The target is the SCO1 protein from Burkholderiales.

Target sequence: MTSERAGRRRWLGRLLGTAAVAVGGVWLAGCGETKPAFNGIDLTGADYAQGFDLPDQFGQRRTLADFRGKVVVVFFGYTQCPDVCPTSLAELAEAKRLLGADGERLQGIFISVDPERDTPEIMRAYMASFDPTFLALRATPEELPALAKAFKVYYKKVPGSTPTSYTMDHSAGSYVYDTQGRLRLYHRYGSGAQALASDVKRLLDEAR

Starting nanobody, numbered sequentially: EVQLVESGGGLVQAGGSLRLSCVASGIGANLDFMAWYRQPPGNERDWVATIIKSLTRYADSVKGRFTVSRDNAKNTLYLQMNSLEPEDTATYYCWDIRKQIWGQGTLVTVSS

Folding the sequences together gives this model.
Amino acid sequence: MTSERAGRRRWLGRLLGTAAVAVGGVWLAGCGETKPAFNGIDLTGADYAQGFDLPDQFGQRRTLADFRGKVVVVFFGYTQCPDVCPTSLAELAEAKRLLGADGERLQGIFISVDPERDTPEIMRAYMASFDPTFLALRATPEELPALAKAFKVYYKKVPGSTPTSYTMDHSAGSYVYDTQGRLRLYHRYGSGAQALASDVKRLLDEAR
Amino acid sequence: EVQLVESGGGLVQAGGSLRLSCVASGIGANLDFMAWYRQPPGNERDWVATIIKSLTRYADSVKGRFTVSRDNAKNTLYLQMNSLEPEDTATYYCWDIRKQIWGQGTLVTVSS
């Protein structure tokens, strides 16, 4: 009875041994660069400040959907604010200027915390003083508490020396939405126009 | 209260220059948050220029031709208008941004 021969089995063992070494090398080169932190506080994935549906100073109702393709910056304030609001809006307008052509893709939005005094006529002149493209939104006095709660925005009337000379204490930062209307950043008062312009540019570049 | 009084308007030929003044008076007068507007005949008021602390901004139609400035010692806001065109014809107003107070206006007429 003739014996069996095993001459082909030596060739298969060498081919399997070389494949295992190549897999290990790919994992060592896989460290990607970390993205630098934004200048603002990263709010990505937060479950508040998700949007609005309010009339602007021209009577047109606005939602975040109206601004798809733009970075939107939302600031709560009032037109009789002594310093913080006009300073913040001037810095927002300067950030738009620093962006050059990309500034047309930045939408400034001011939401009033003082709807009793902030009439459409006053808001039209007020906003145009910073940039004619900026919009001011006004909730009714009845709507404002729920809107402020949805944004986690504090506001309080502080009596002045007369019934009409009151000020408003309020949160002084800005909410920044990407080109898809997603909340991304919070910029504190005084962070400066260059810091905001840099963050807006990065958000615009993400949409490319 | 705060009062704003404009002056320096008049007739000027196209390509000419004018300087407008806005004198602020009264308790609480402050020039840190000021703007210039203009109202062409038969039209609404248009924004022209803003000065807020150290920051200045200009409408595209006047950028490079107009300069806003102030002199705190005189409580006076200025608008220097160069290279004037017929479409610059308007009543010019200063505006206190915080107090929401208009001046009475000064008429500028630019002839061709």

All structures and changes in binding described here are computed predictions, not laboratory measurements.

## Design 1: K53G

Q: The binder's K53, in CDR2, forms a salt bridge with target D83 and a hydrogen bond with T87. What does K53G do?

A: It is predicted to be deleterious, so the starting design remains the running best. Glycine makes no lasting contact, and binder F33 also loses D83. Removing the polar link to this acidic loop probably explains the cost.

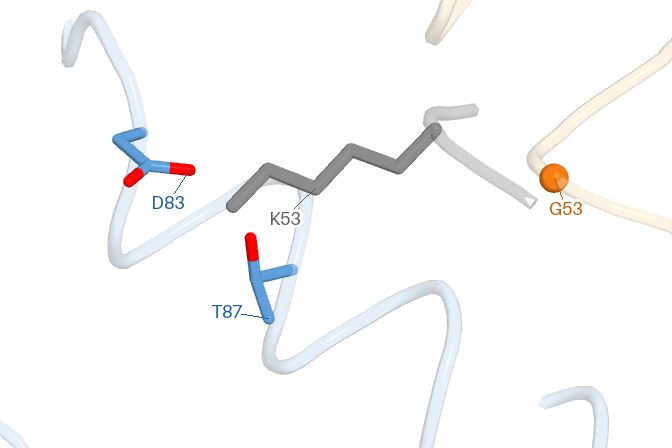
K53G beside target D83 and T87, with the old side chain gray, the new one orange and target residues blue. These views use one predicted model apiece and draw its polar contacts as dashes; the text counts only contacts that most of the models share.

## Design 2: Q100V

Q: In CDR3, Q100 hydrogen-bonds to the backbone and side chain of target T79 and rests against I122. How does Q100V fare?

A: The prediction is strongly deleterious. Valine keeps the I122 contact but loses both hydrogen bonds, suggesting that hydrophobic contact alone is insufficient here.

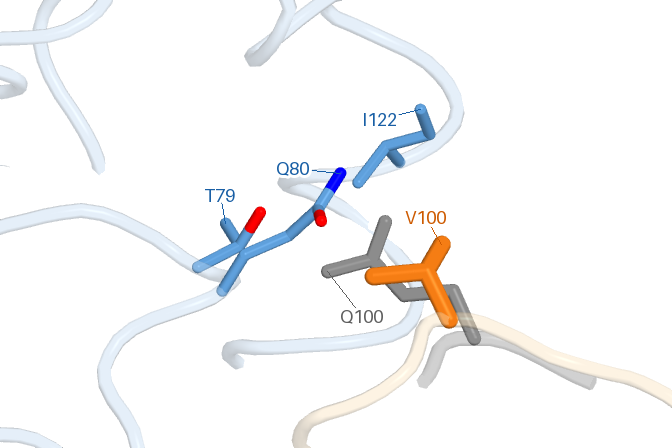
Q100V with target T79, Q80 and I122.

## Design 3: F33Y/R98G

Q: F33 in CDR1 lies against target D83 and P86, while R98 in CDR3 touches P82 and hydrogen-bonds to its backbone. What follows from F33Y/R98G?

A: Together they are predicted to be strongly deleterious. Tyrosine adds contact with target P82 and hydrogen bonds to D83 and T87, but glycine only grazes the loop, and binder Y37, W47 and K53 each lose a contact. Either change could be responsible.

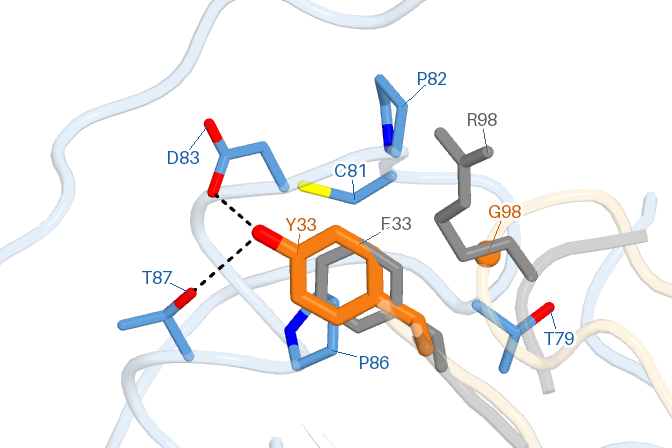
F33Y/R98G with target T79, C81, P82, D83, P86 and T87.

## Design 4: Q100H

Q: Binder Q100 still bonds to target T79 and touches I122. What about Q100H?

A: This is predicted to be beneficial and becomes the running best. Histidine keeps both hydrogen bonds and the I122 contact while settling against T79 and Q80. Its ring probably adds packing without giving up polarity, as valine does.

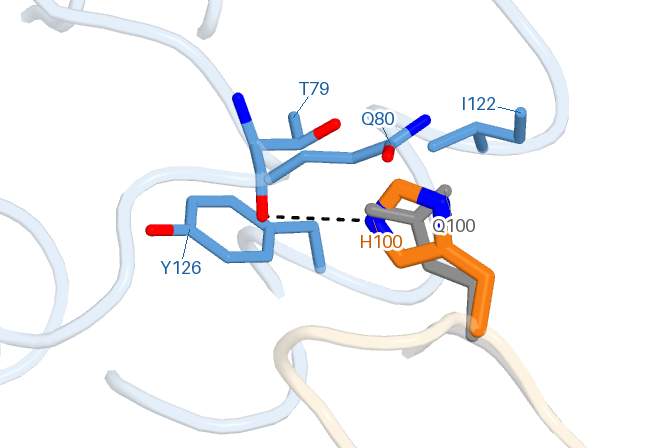
Q100H with target T79, Q80, I122 and Y126.

## Design 5: F33L/I97D

Q: Binder F33 meets target D83 and P86, and I97 in CDR3 nestles against the helix residues Y126, S129 and F130. What happens with F33L/I97D?

A: A strongly deleterious effect is predicted, and the binder cannot be placed reliably. A charge beside aromatic residues is a plausible cause, though losing the ring at position 33 may also matter.

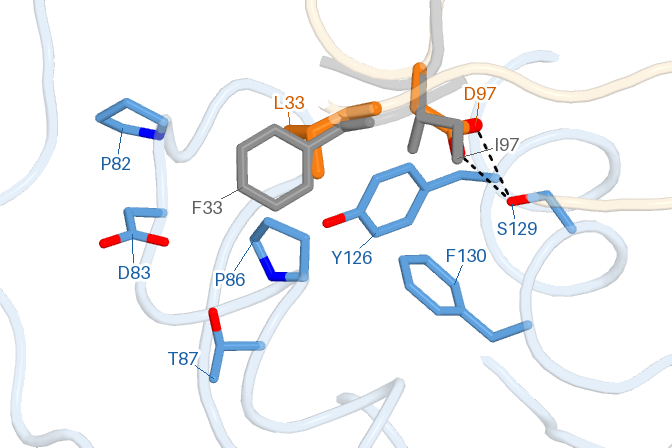
F33L/I97D with target residues including D83, P86, Y126 and F130.

## Design 6: I52F/H100Q

Q: I52 in CDR2 touches target A90 and F130, and binder H100 engages T79, Q80 and I122. Where does I52F/H100Q lead?

A: The pair is predicted to be strongly deleterious. Phenylalanine meets target P86 and T87 instead, while glutamine loses Q80 and the bond to the T79 backbone. Undoing Q100H probably contributes, and the larger ring may fit poorly at position 52.

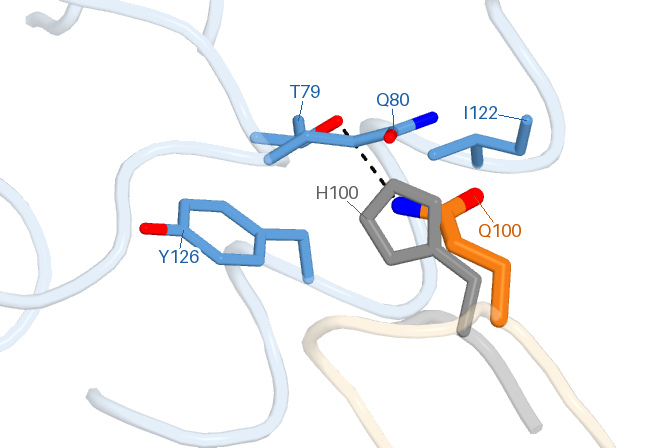
H100Q with target T79, Q80, I122 and Y126.

## Design 7: R57F/H100Q

Q: R57 in CDR2 touches target A93, bonds to the F130 backbone and forms a salt bridge with D131. Binder H100 engages T79, Q80 and I122. How does R57F/H100Q compare?

A: It is predicted to be deleterious. Phenylalanine lies against target A90, A93 and E94 without arginine's polar links, and glutamine keeps only the T79 hydrogen bonds. The return to glutamine could explain the result by itself.

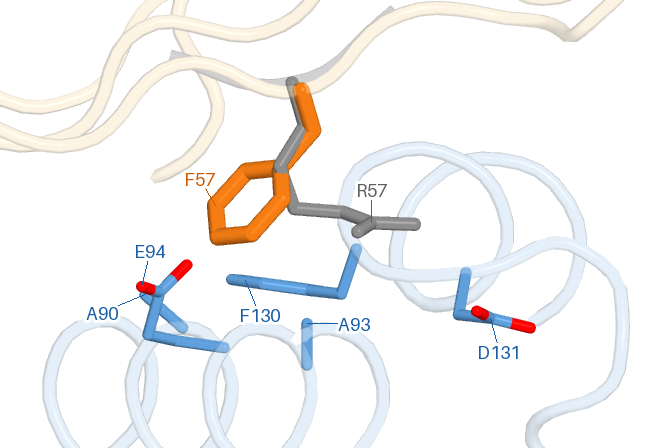
R57F with target A90, A93, E94, F130 and D131.

## Design 8: R98L

Q: In the running best, R98 touches target P82 and P86 and bonds to the P82 backbone. What does R98L bring?

A: The predicted effect is deleterious. Leucine keeps both proline contacts, and binder W102 gains target A125. However, the backbone bond disappears and binder F33 loses target D83, either of which may account for the cost.

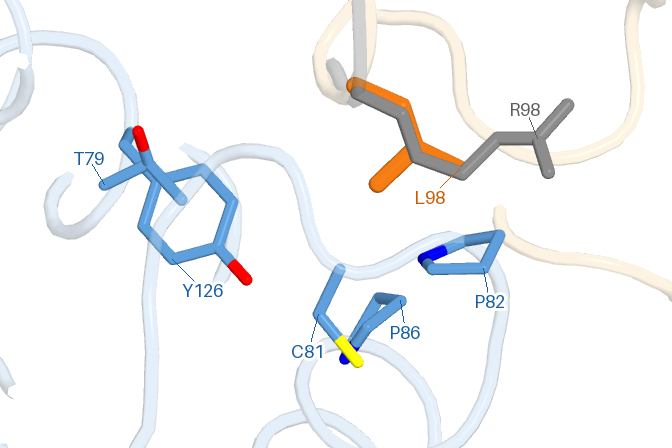
R98L with target T79, C81, P82, P86 and Y126.

## Design 9: K53Y

Q: Binder K53 pairs with target D83 and bonds to T87. What should we expect of K53Y?

A: This change is predicted to be deleterious. Tyrosine hydrogen-bonds to D83 but loses the salt bridge and the T87 bond. Together with K53G, this suggests that D83 favors a positively charged partner.

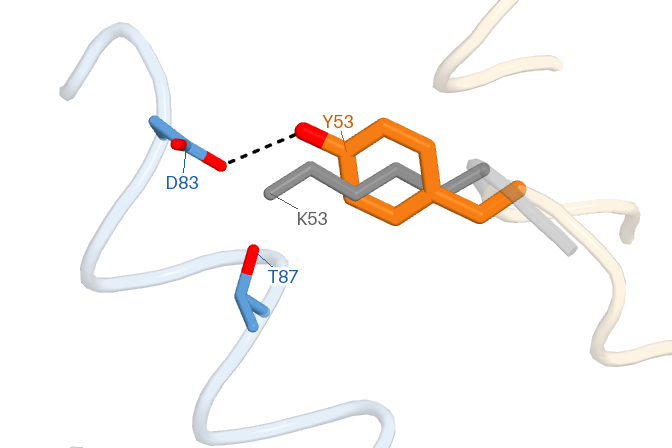
K53Y with target D83 and T87.

## Design 10: I97S/R98Y

Q: Binder I97 contacts target Y126, S129 and F130, while its neighbor R98 contacts P82 and P86. How does I97S/R98Y do?

A: It comes out as strongly deleterious in the prediction. Serine only brushes target T79 and Y126, tyrosine lies along Q80, C81 and P82, and binder F33, Y37 and I52 lose contacts. Lost hydrophobic packing at position 97 is a likely contributor, though it is not tested alone.

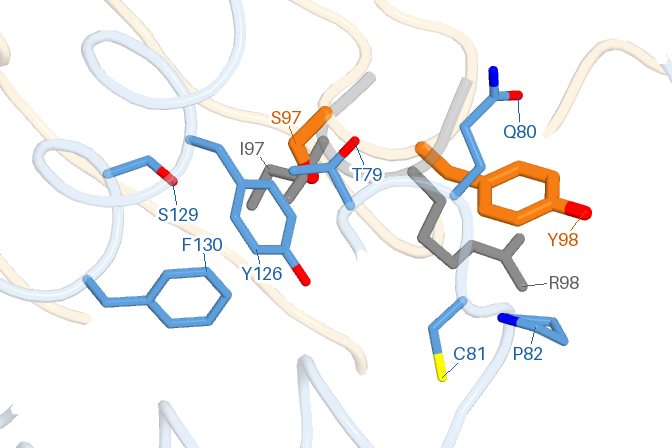
I97S/R98Y with target residues including Q80, P82, Y126 and F130.

## Design 11: I52L/R57F

Q: Binder I52 touches target A90 and F130, and binder R57 engages A93, F130 and D131. What comes of I52L/R57F?

A: The combination is predicted to be deleterious. Leucine keeps isoleucine's partners, phenylalanine touches target A93 and E94, and binder K53 loses its T87 bond. Altered shape at either position, or the lost polar links, could be the cause.

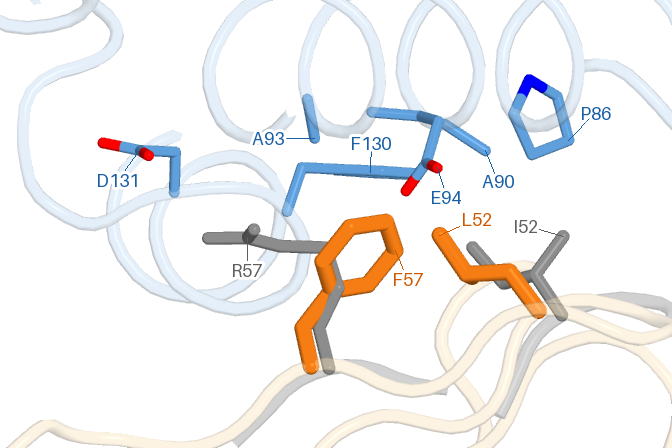
I52L/R57F with target P86, A90, A93, E94, F130 and D131.

## Design 12: F33N

Q: The ring of binder F33 rests on target D83 and P86. What is the effect of F33N?

A: A deleterious one is predicted. Asparagine keeps P86 and bonds to the target's P82 backbone, but binder R98 loses its own bond there, and K53 loses target T87. The ring may help hold these neighbors in place.

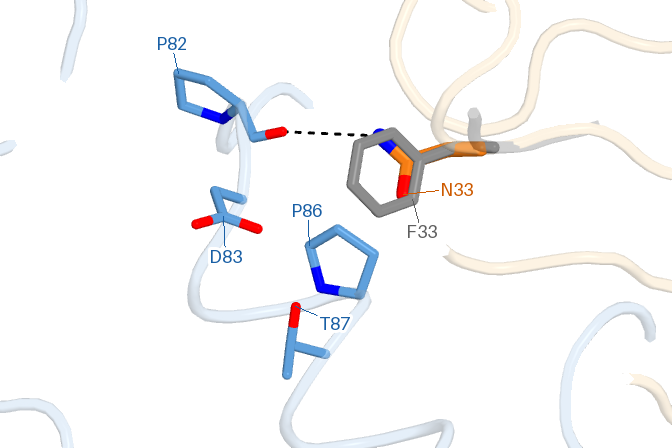
F33N with target P82, D83, P86 and T87.

## Design 13: I52N

Q: Binder I52 sits against target A90 and F130. How does I52N turn out?

A: It is predicted to be deleterious. Asparagine reaches the same residues, although binder F33 loses target D83. A polar amide probably suits this nonpolar patch poorly, giving up water without gaining hydrogen bonds to the target.

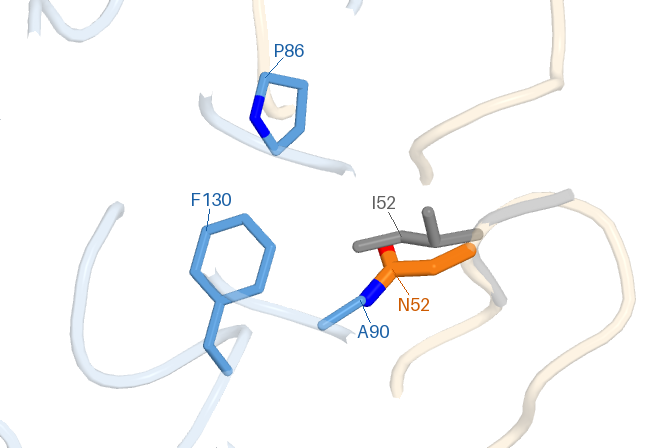
I52N with target P86, A90 and F130.

## Design 14: T50I/I97T

Q: T50 in CDR2 touches target S129 and bonds to its backbone, and binder I97 meets Y126, S129 and F130. What does T50I/I97T yield?

A: The result is predicted to be strongly deleterious. I50 touches target S129 and F130 but lacks the hydrogen bond, while T97 only skims T79 and Y126. Both changes plausibly loosen the hold on this helix, and their shares cannot be separated.

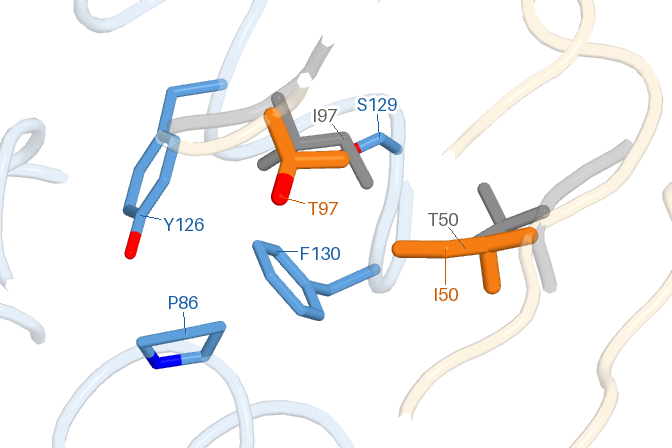
T50I/I97T with target P86, Y126, S129 and F130.

## Design 15: W95Y/R98S

Q: W95 in CDR3 lies against target A125, and binder R98 engages P82 and P86. What about W95Y/R98S?

A: This pair is predicted to be roughly neutral, and the running best stands. Tyrosine keeps A125, serine scarcely reaches the target loop, and binder H100 gains Y126. Arginine's backbone bond thus seems dispensable here, so its loss alone may not explain R98L.

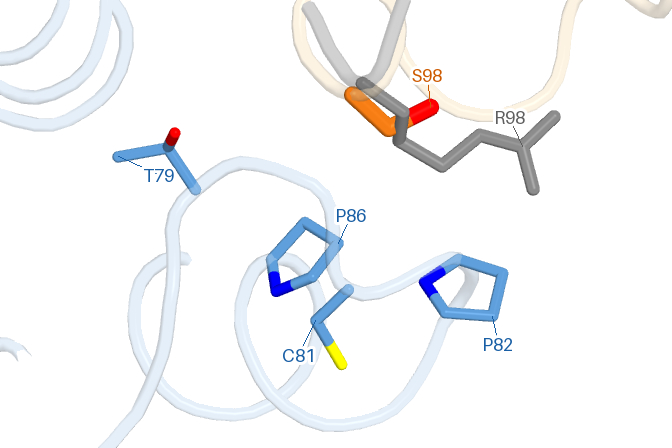
R98S with target T79, C81, P82 and P86.

## Design 16: T50Y/I52W

Q: Binder T50 bonds to the target's S129 backbone, and nearby I52 touches A90 and F130. How does T50Y/I52W fare?

A: The prediction is strongly deleterious, with no dependable arrangement of the complex. Two bulky rings may overcrowd the space against the target's helices, but there are no contacts to confirm this.

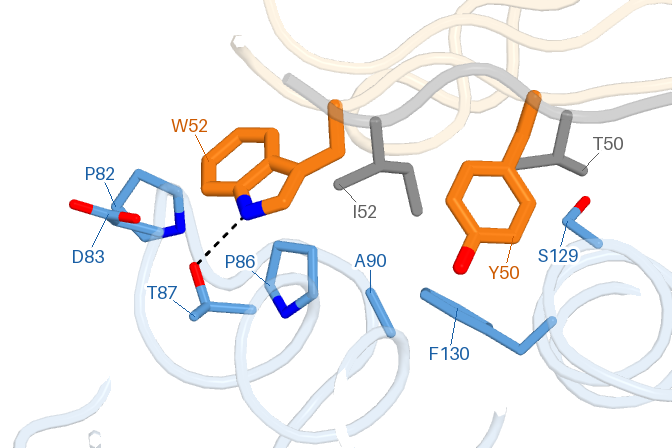
T50Y/I52W with target residues including P86, A90, S129 and F130.

## Design 17: R57L/I97M

Q: Binder R57 touches target A93 and has polar links to F130 and D131, while binder I97 meets Y126, S129 and F130. What does R57L/I97M do?

A: It is predicted to be beneficial and becomes the running best. Leucine contacts target A93 and F130, methionine contacts S129 and F130, and binder I52 gains P86. A better hydrophobic fit around F130 may outweigh the losses, which include arginine's polar links and H100's bond to the target's T79 backbone. Neither change can be credited alone.

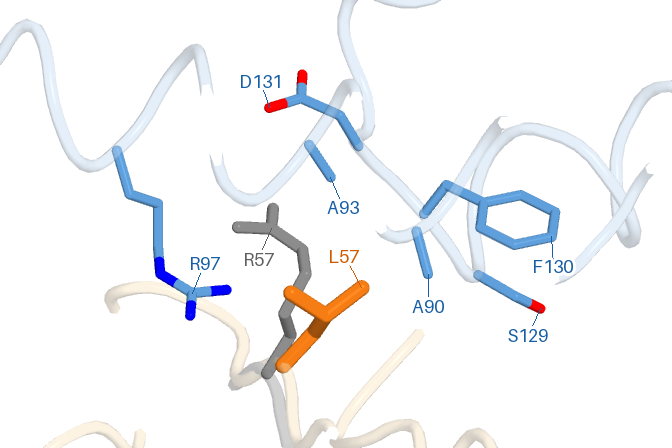
R57L with target A90, A93, R97, S129, F130 and D131.

## What the predictions favor

The best design overall carries R57L/I97M/Q100H and is predicted to bind far better than the start: EVQLVESGGGLVQAGGSLRLSCVASGIGANLDFMAWYRQPPGNERDWVATIIKSLTLYADSVKGRFTVSRDNAKNTLYLQMNSLEPEDTATYYCWDMRKHIWGQGTLVTVSS

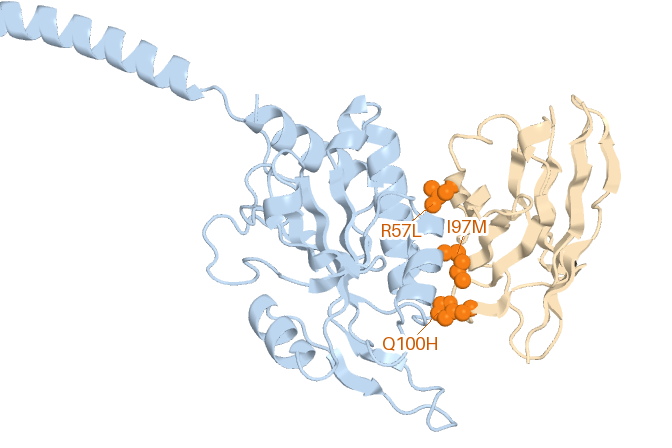
The final complex, with the target pale blue, the binder pale orange and the changed side chains as orange spheres.

Around target A90, A93 and F130, the predictions favor medium-sized, aliphatic binder side chains: isoleucine at 52, and leucine at 57 together with methionine at 97. Binder T50 and the framework residues Y37 and W47 hydrogen-bond to target S129, while W95 rests on the same helix.

Along the target loop from T79 to D83, they favor histidine at binder position 100 for hydrogen bonding with packing, a positive lysine at 53 facing D83, and phenylalanine at 33. Position 98 is less clear: arginine is retained and leucine disfavored, yet serine is tolerated alongside W95Y.

The predictions argue against removing the charge at 53 or the hydrogen bonding at 100, and against asparagine at 33 or 52. On the evidence of paired changes only, they also disfavor small polar or acidic residues at 97 and bulkier side chains at 50 and 52.